# Side-chain substitutions in a minibinder against the ATP synthase epsilon chain

This site on the bacterial ATP synthase epsilon chain posed a mixed chemical problem. Its β-strands offered hydrophobic side chains and backbone hydrogen bonds, but acidic and basic residues lay close by, and burying a charge without a partner is costly. All structures and binding effects here were computed rather than measured, so they may be mistaken.

Target sequence: MSDQLNLEVVTPHRTVLIEDVDSVTLPGIEGELGILPEHIPLLTTLDTGIMSYSYSGKKQTIAVHWGYAQVEGNSVRVLAELAETATEIDLQRAKEAETKAKENLVSGSPETDWKAEENRQKKYESKLKRSIVRQAVAQSH

Starting minibinder, 67 residues: DDDDDDEKSEKWKKEMEELLERLAKLYIEGGNVTIDPSGIIYFDNPEDQEEFWEALKDFFIEKKKNQ

The binder met the target with two helices and a strand. Each variant was compared with the working design, meaning the best one so far. Substituted residues always belong to the binder.

## Phe60 to Leu, Lys64 to Thr

Leucine in place of Phe60, with threonine in place of Lys64, was predicted to diminish binding. On the second helix, Phe60 had rested against the target's Pro12, Trp66, Tyr68 and Leu79, while Lys64 formed a salt bridge with target Glu81. The variant had no reliable bound structure, so the loss of ring packing or charge pairing was only a possible cause.

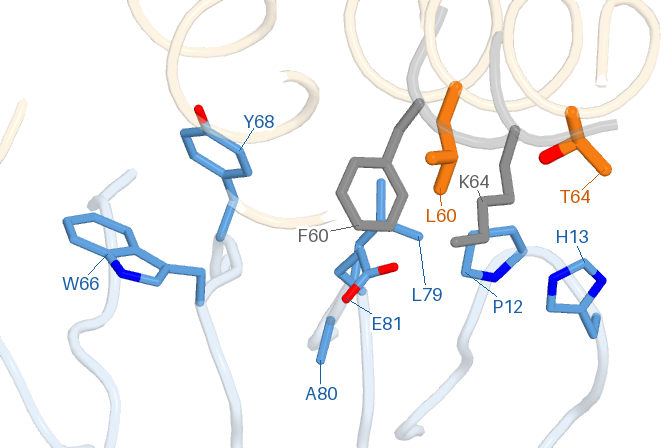
Leucine at 60 and threonine at 64 near target Pro12, Trp66 and Glu81, with old side chains gray, new ones orange and target residues blue. The close-ups each come from a single predicted structure, whose polar contacts are dashed; the text counts only contacts that most of the models share.

## Ser38 to Gln, Ile41 to Val

With glutamine in place of Ser38 and valine in place of Ile41, the modelled interface was essentially unchanged. Loop residue 38 still touched target Glu30. Valine, β-branched like isoleucine and well suited to a strand, kept the backbone hydrogen bond to target Leu43 and also packed against it. The starting sequence remained the working design.

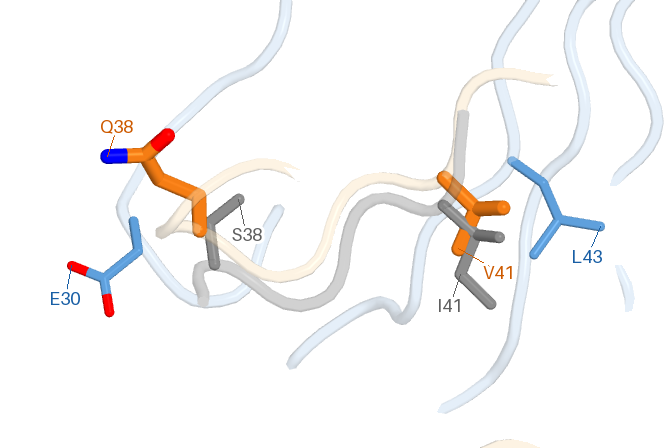
Glutamine at 38 and valine at 41 with target Glu30 and Leu43.

## Phe43 to Ile, Phe60 to Leu

The modelled interface deteriorated with isoleucine in place of Phe43 and leucine in place of Phe60. Phe43, on the binder's strand, had covered target Leu43. No dependable complex emerged. Both replacements were hydrophobic, hinting that size or ring shape mattered at one or both positions.

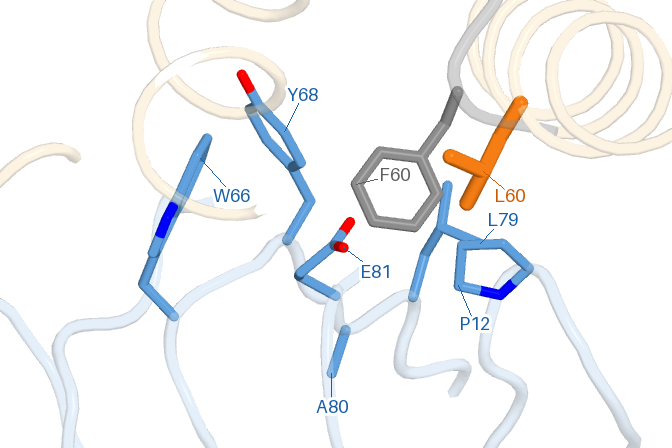
Leucine at 60 among target Pro12, Trp66, Tyr68 and Leu79.

## Gln49 to Ser, Trp53 to Phe

Serine in place of Gln49 and phenylalanine in place of Trp53 were together predicted to boost binding. Both sat on the second helix. Serine gave up glutamine's hydrogen bonds to the backbone of target Leu42 and Val71, bonding to Gln70 instead. Phenylalanine retained part of tryptophan's footprint, on target Gln70, Arg77 and Leu79.

Meanwhile, binder Ile40 and Phe43 gained contact with target Leu42. The smaller side chains may have let the strand settle differently, though neither could be credited alone. This became the working design.

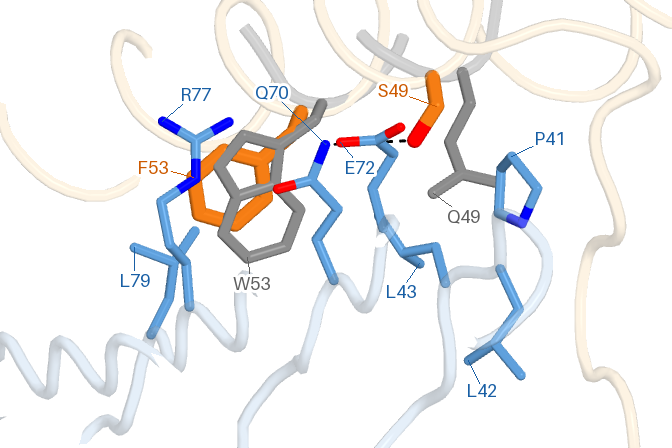
Serine at 49 and phenylalanine at 53 near target Leu42, Gln70, Arg77 and Leu79.

## Glu50 to Lys, Phe53 to Arg

Lysine in place of Glu50, plus arginine in place of Phe53, was predicted to diminish binding sharply. Glu50 had formed a salt bridge with target Arg77, and Phe53 had lain against that same arginine. The variant could not be placed with confidence, plausibly because it brought positive charges toward Arg77 while removing a hydrophobic ring.

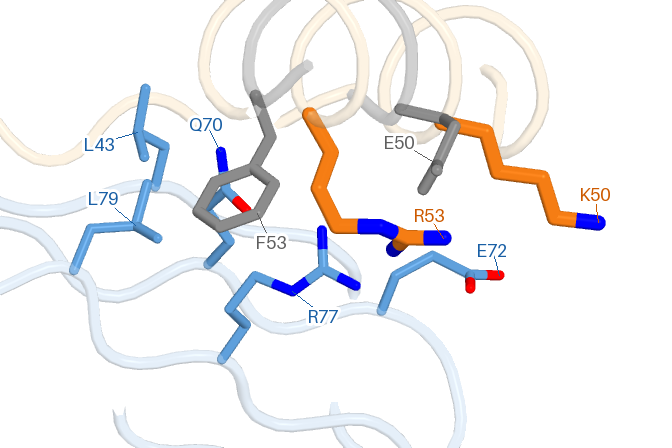
Lysine at 50 and arginine at 53 near target Glu72, Arg77 and Leu79.

## Leu20 to Met, Ile41 to Gln

Methionine in place of Leu20 and glutamine in place of Ile41 made the modelled interface deteriorate. From the first helix, methionine reached target Leu43 and Tyr68, which leucine had only grazed. Glutamine preserved the strand's backbone bond to Leu43, but binder Phe43 lost contact with target Leu42. These mixed changes did not clearly explain the decline.

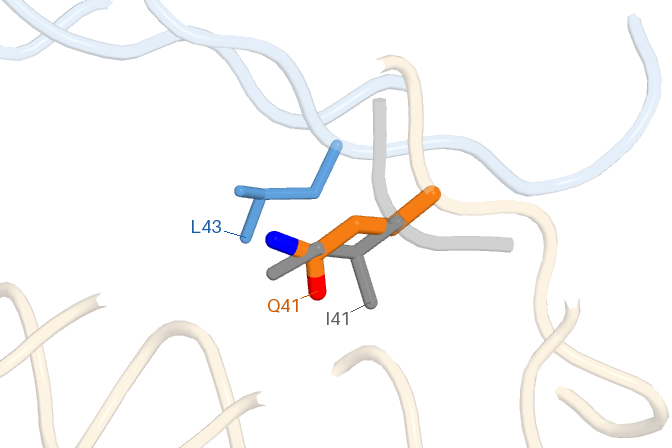
Glutamine at 41 beside target Leu43.

## Ile41 to Arg, Phe43 to Met, Asn45 to Tyr

Predicted binding diminished greatly with arginine in place of Ile41, methionine in place of Phe43 and tyrosine in place of Asn45. The backbones of Ile41 and Phe43 had paired with target Leu43 and Pro41, respectively, whereas loop residue Asn45 had no consistent partner. No trustworthy pose resulted. Side chains help hold a strand in shape, so the pairing may have suffered indirectly.

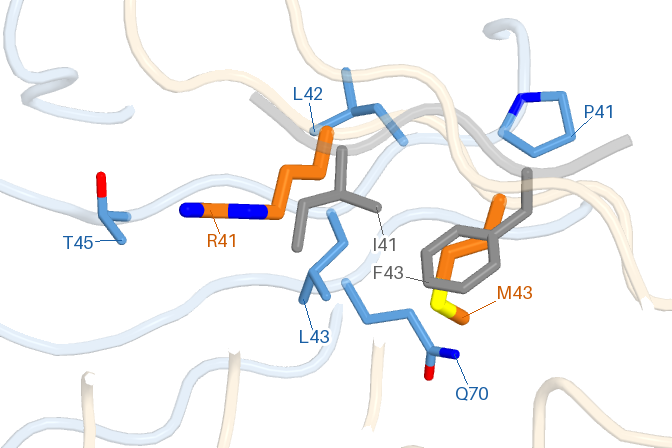
Arginine at 41 and methionine at 43 near target Pro41, Leu42 and Leu43.

## Lys13 to Glu, Gly39 to Arg, Ile61 to Val

Glutamate in place of Lys13, arginine in place of Gly39 and valine in place of Ile61 caused a severe deterioration of the modelled interface. Lys13 had leaned on target Trp66, Ile61 had met Pro12, and Gly39 had brushed Leu43. Arginine might have crowded the strand where glycine took little room, but without a reliable structure the cause stayed open.

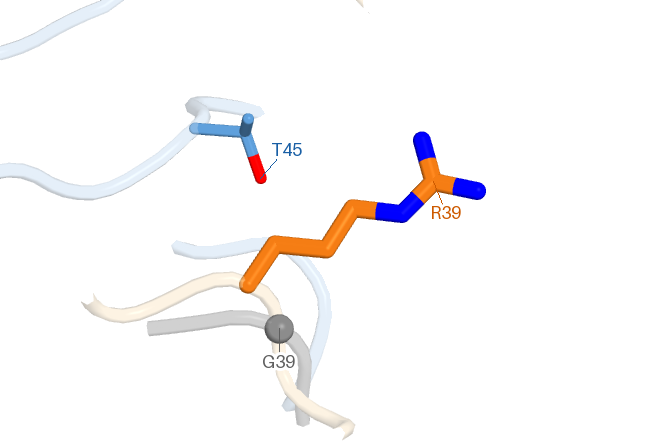
Arginine at 39 near target Thr45.

## Trp12 to Ile, Leu20 to Arg, Pro46 to Ala

Isoleucine in place of Trp12, arginine in place of Leu20 and alanine in place of Pro46 were predicted to boost binding substantially. On the first helix, Arg20 packed against target Tyr68, a suitable partner for its long chain and flat, charged tip. Ile12 largely relinquished tryptophan's contact with target Trp66. Ala46, on the second helix, still touched target Glu72.

Binder Phe53 gained contact with target Val78, but the salt bridge between Glu50 and target Arg77 disappeared. The contacts did not fully account for so large a gain, and no substitution was tested alone. All three entered the working design.

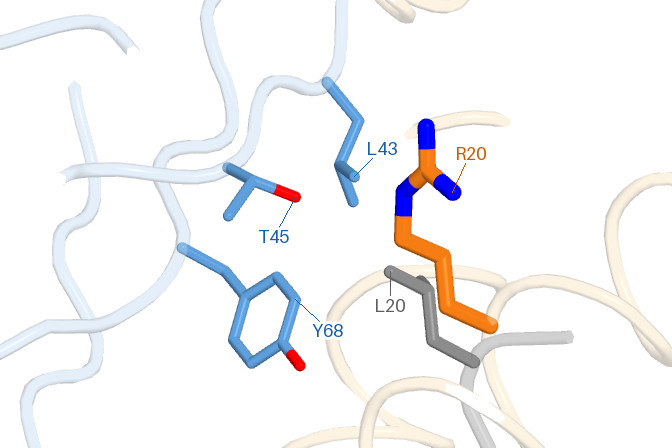
Arginine at 20 with target Leu43, Thr45 and Tyr68.

## Ile41 to Val, Phe53 to Ser, Glu54 to Asp

The modelled interface deteriorated badly with valine in place of Ile41, serine in place of Phe53 and aspartate in place of Glu54. Valine kept its contacts and had been tolerated earlier, which pointed toward the other substitutions. Serine hydrogen-bonded to target Gln70 but abandoned the ring's broad packing from Leu43 to Leu79. Aspartate, shorter than glutamate, lost the salt bridge to target Arg77.

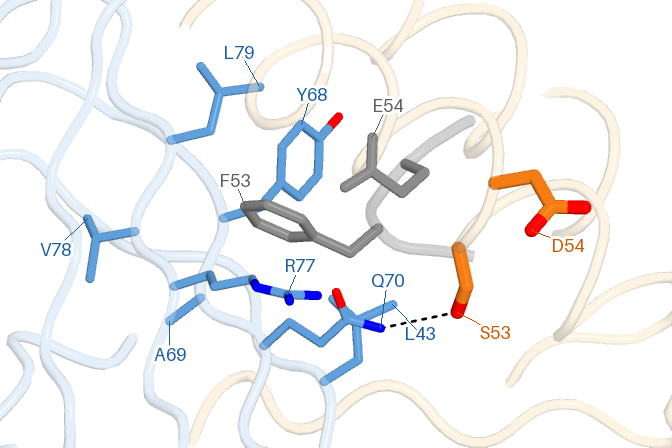
Serine at 53 and aspartate at 54 near target Leu43, Gln70, Arg77 and Leu79.

## Ser38 to Ala, Phe53 to Asn, Phe60 to Glu

A large drop in binding was predicted for alanine in place of Ser38, asparagine in place of Phe53 and glutamate in place of Phe60. No convincing complex formed in the model. Ser38 had only touched target Glu30, so the likelier cause was replacing both rings flanking target Leu79 with polar groups, including an acid near Glu81.

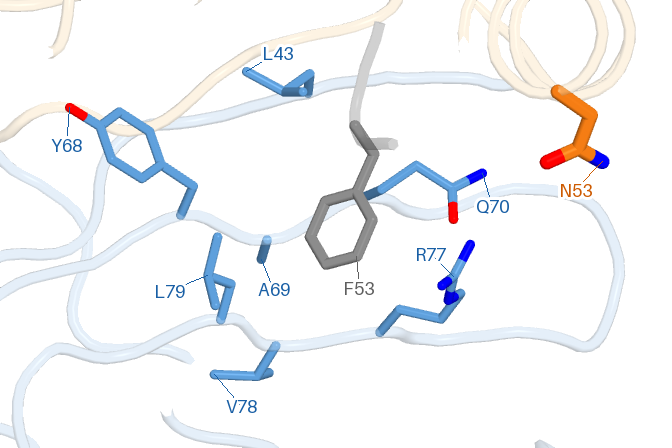
Asparagine at 53, overlaid on the earlier design's pose, near target Leu43, Gln70 and Leu79.

## Glu17 to Lys, Ile40 to Pro, Lys57 to His

With lysine in place of Glu17, proline in place of Ile40 and histidine in place of Lys57, predicted binding diminished steeply. Residue 17 still only skimmed target Tyr68, and residue 57 stayed on Leu79. Proline left isoleucine's hydrophobic partners, target Leu33 and Leu42, for Thr44, and binder Asp36 approached the like-charged target Glu30. Proline's constrained backbone may have distorted the strand and adjoining loop.

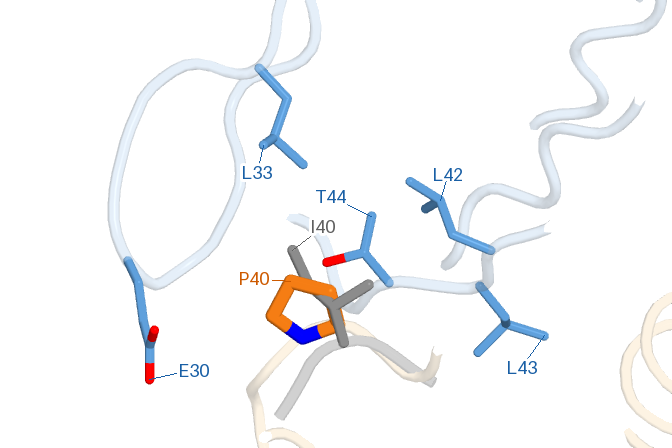
Proline at 40 near target Leu33, Leu42 and Thr44.

## Phe60 to Val, Ile61 to Thr

Valine in place of Phe60, alongside threonine in place of Ile61, made the modelled interface deteriorate markedly. Valine still reached target Pro12 and Leu79 but no longer Trp66 or Glu81, and threonine scarcely met Pro12. The smaller side chains probably left this patch poorly covered.

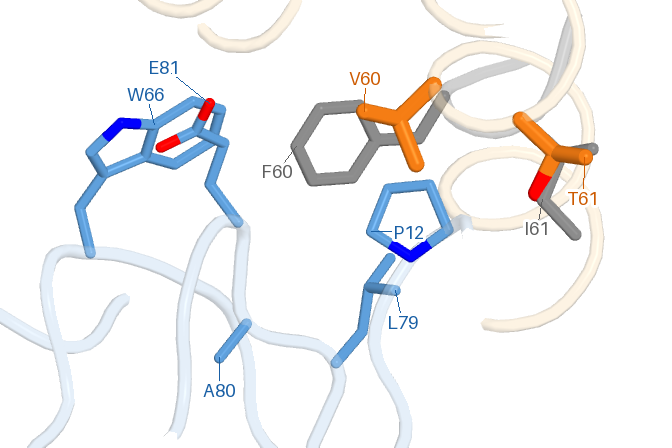
Valine at 60 and threonine at 61 near target Pro12, Trp66 and Leu79.

## Asp2 to Leu, Ser9 to Lys, Lys64 to Arg

Leucine in place of Asp2, lysine in place of Ser9 and arginine in place of Lys64 were predicted to diminish binding. Asp2 had been marginal, but Ser9 had hydrogen-bonded from the first helix to target Trp66 and Glu81. Lysine lost those bonds and formed no salt bridge in return. Arg64 kept the pairing with Glu81 but lost target His13, so either change could have contributed.

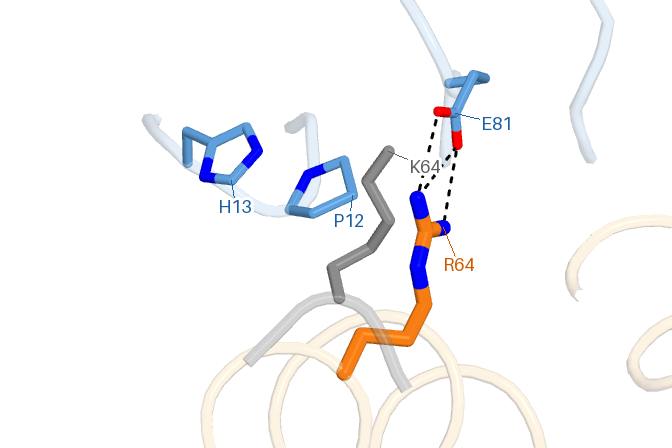
Arginine at 64 with target Pro12, His13 and Glu81.

## Glu54 to Asp, Leu56 to Lys, Lys64 to Arg

The modelled interface deteriorated drastically with aspartate in place of Glu54, lysine in place of Leu56 and arginine in place of Lys64. Leu56 had nestled against target Leu43 and Tyr68, where a charge could be costly to bury, and aspartate had already failed to pair with target Arg77. With the pose uncertain, these remained inferences.

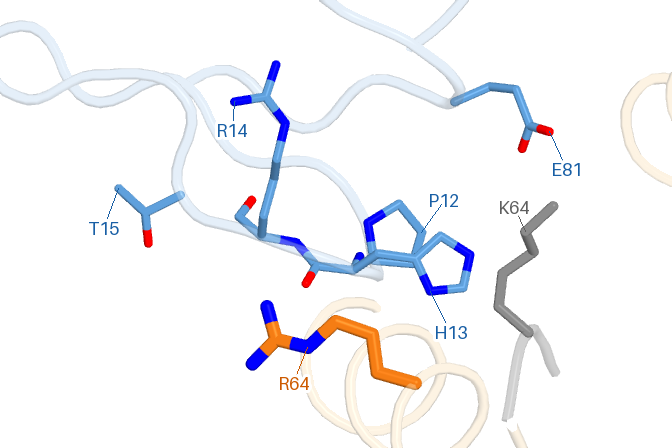
Arginine at 64, overlaid on the earlier design's pose, near target Pro12, His13 and Glu81.

## Met16 to Ala, Glu50 to Arg

Predicted binding diminished with alanine in place of Met16 and arginine in place of Glu50. Arginine turned a repulsion with target Glu72 into a salt bridge, yet the pair fared worse. Alanine still touched target Trp66 and Tyr68, but its methyl group presumably covered those rings less well than methionine had.

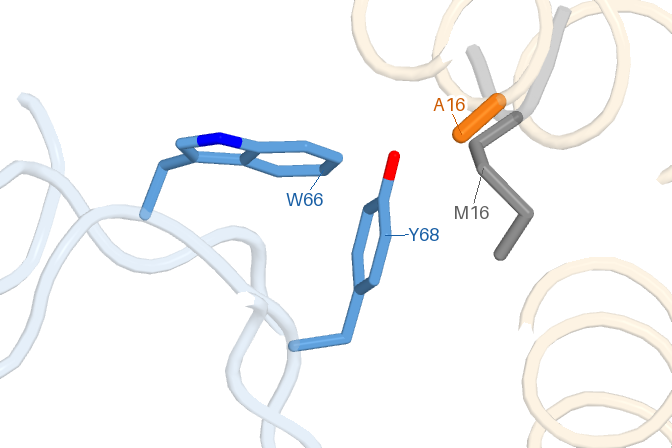
Alanine at 16 with target Trp66 and Tyr68.

## The resulting design and what the target favored

The best design carried Ile12, Arg20, Ala46, Ser49 and Phe53. Its interface was modelled confidently, and it was predicted to bind far better than the start.

Final sequence: DDDDDDEKSEKIKKEMEELRERLAKLYIEGGNVTIDPSGIIYFDNAEDSEEFFEALKDFFIEKKKNQ

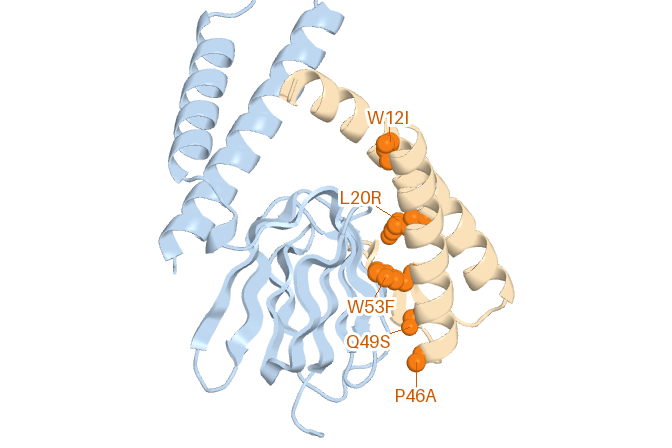
The final complex, with the target pale blue, the binder pale orange and side chains that differ from the start as orange spheres.

The predictions favored aromatic rings at binder positions 53 and 60, flanking target Leu79, supported by hydrophobic Met16, Leu56 and Ile61. Along the strand, they favored Ile40 and Phe43 against target Leu42, and isoleucine or valine at 41 pairing with Leu43. At the margins, the preferred design had Arg20 on target Tyr68, small serines at 9 and 49 for hydrogen bonds, Glu54 reaching target Arg77, and Lys64 paired with target Glu81.

Since substitutions came in groups, each individual preference was tentative. The predictions argued against small or polar replacements for the central rings, charge at 56, proline at 40 and a shorter acid at 54. Overall, they favored preserving hydrophobic coverage and strand pairing over adding a peripheral salt bridge.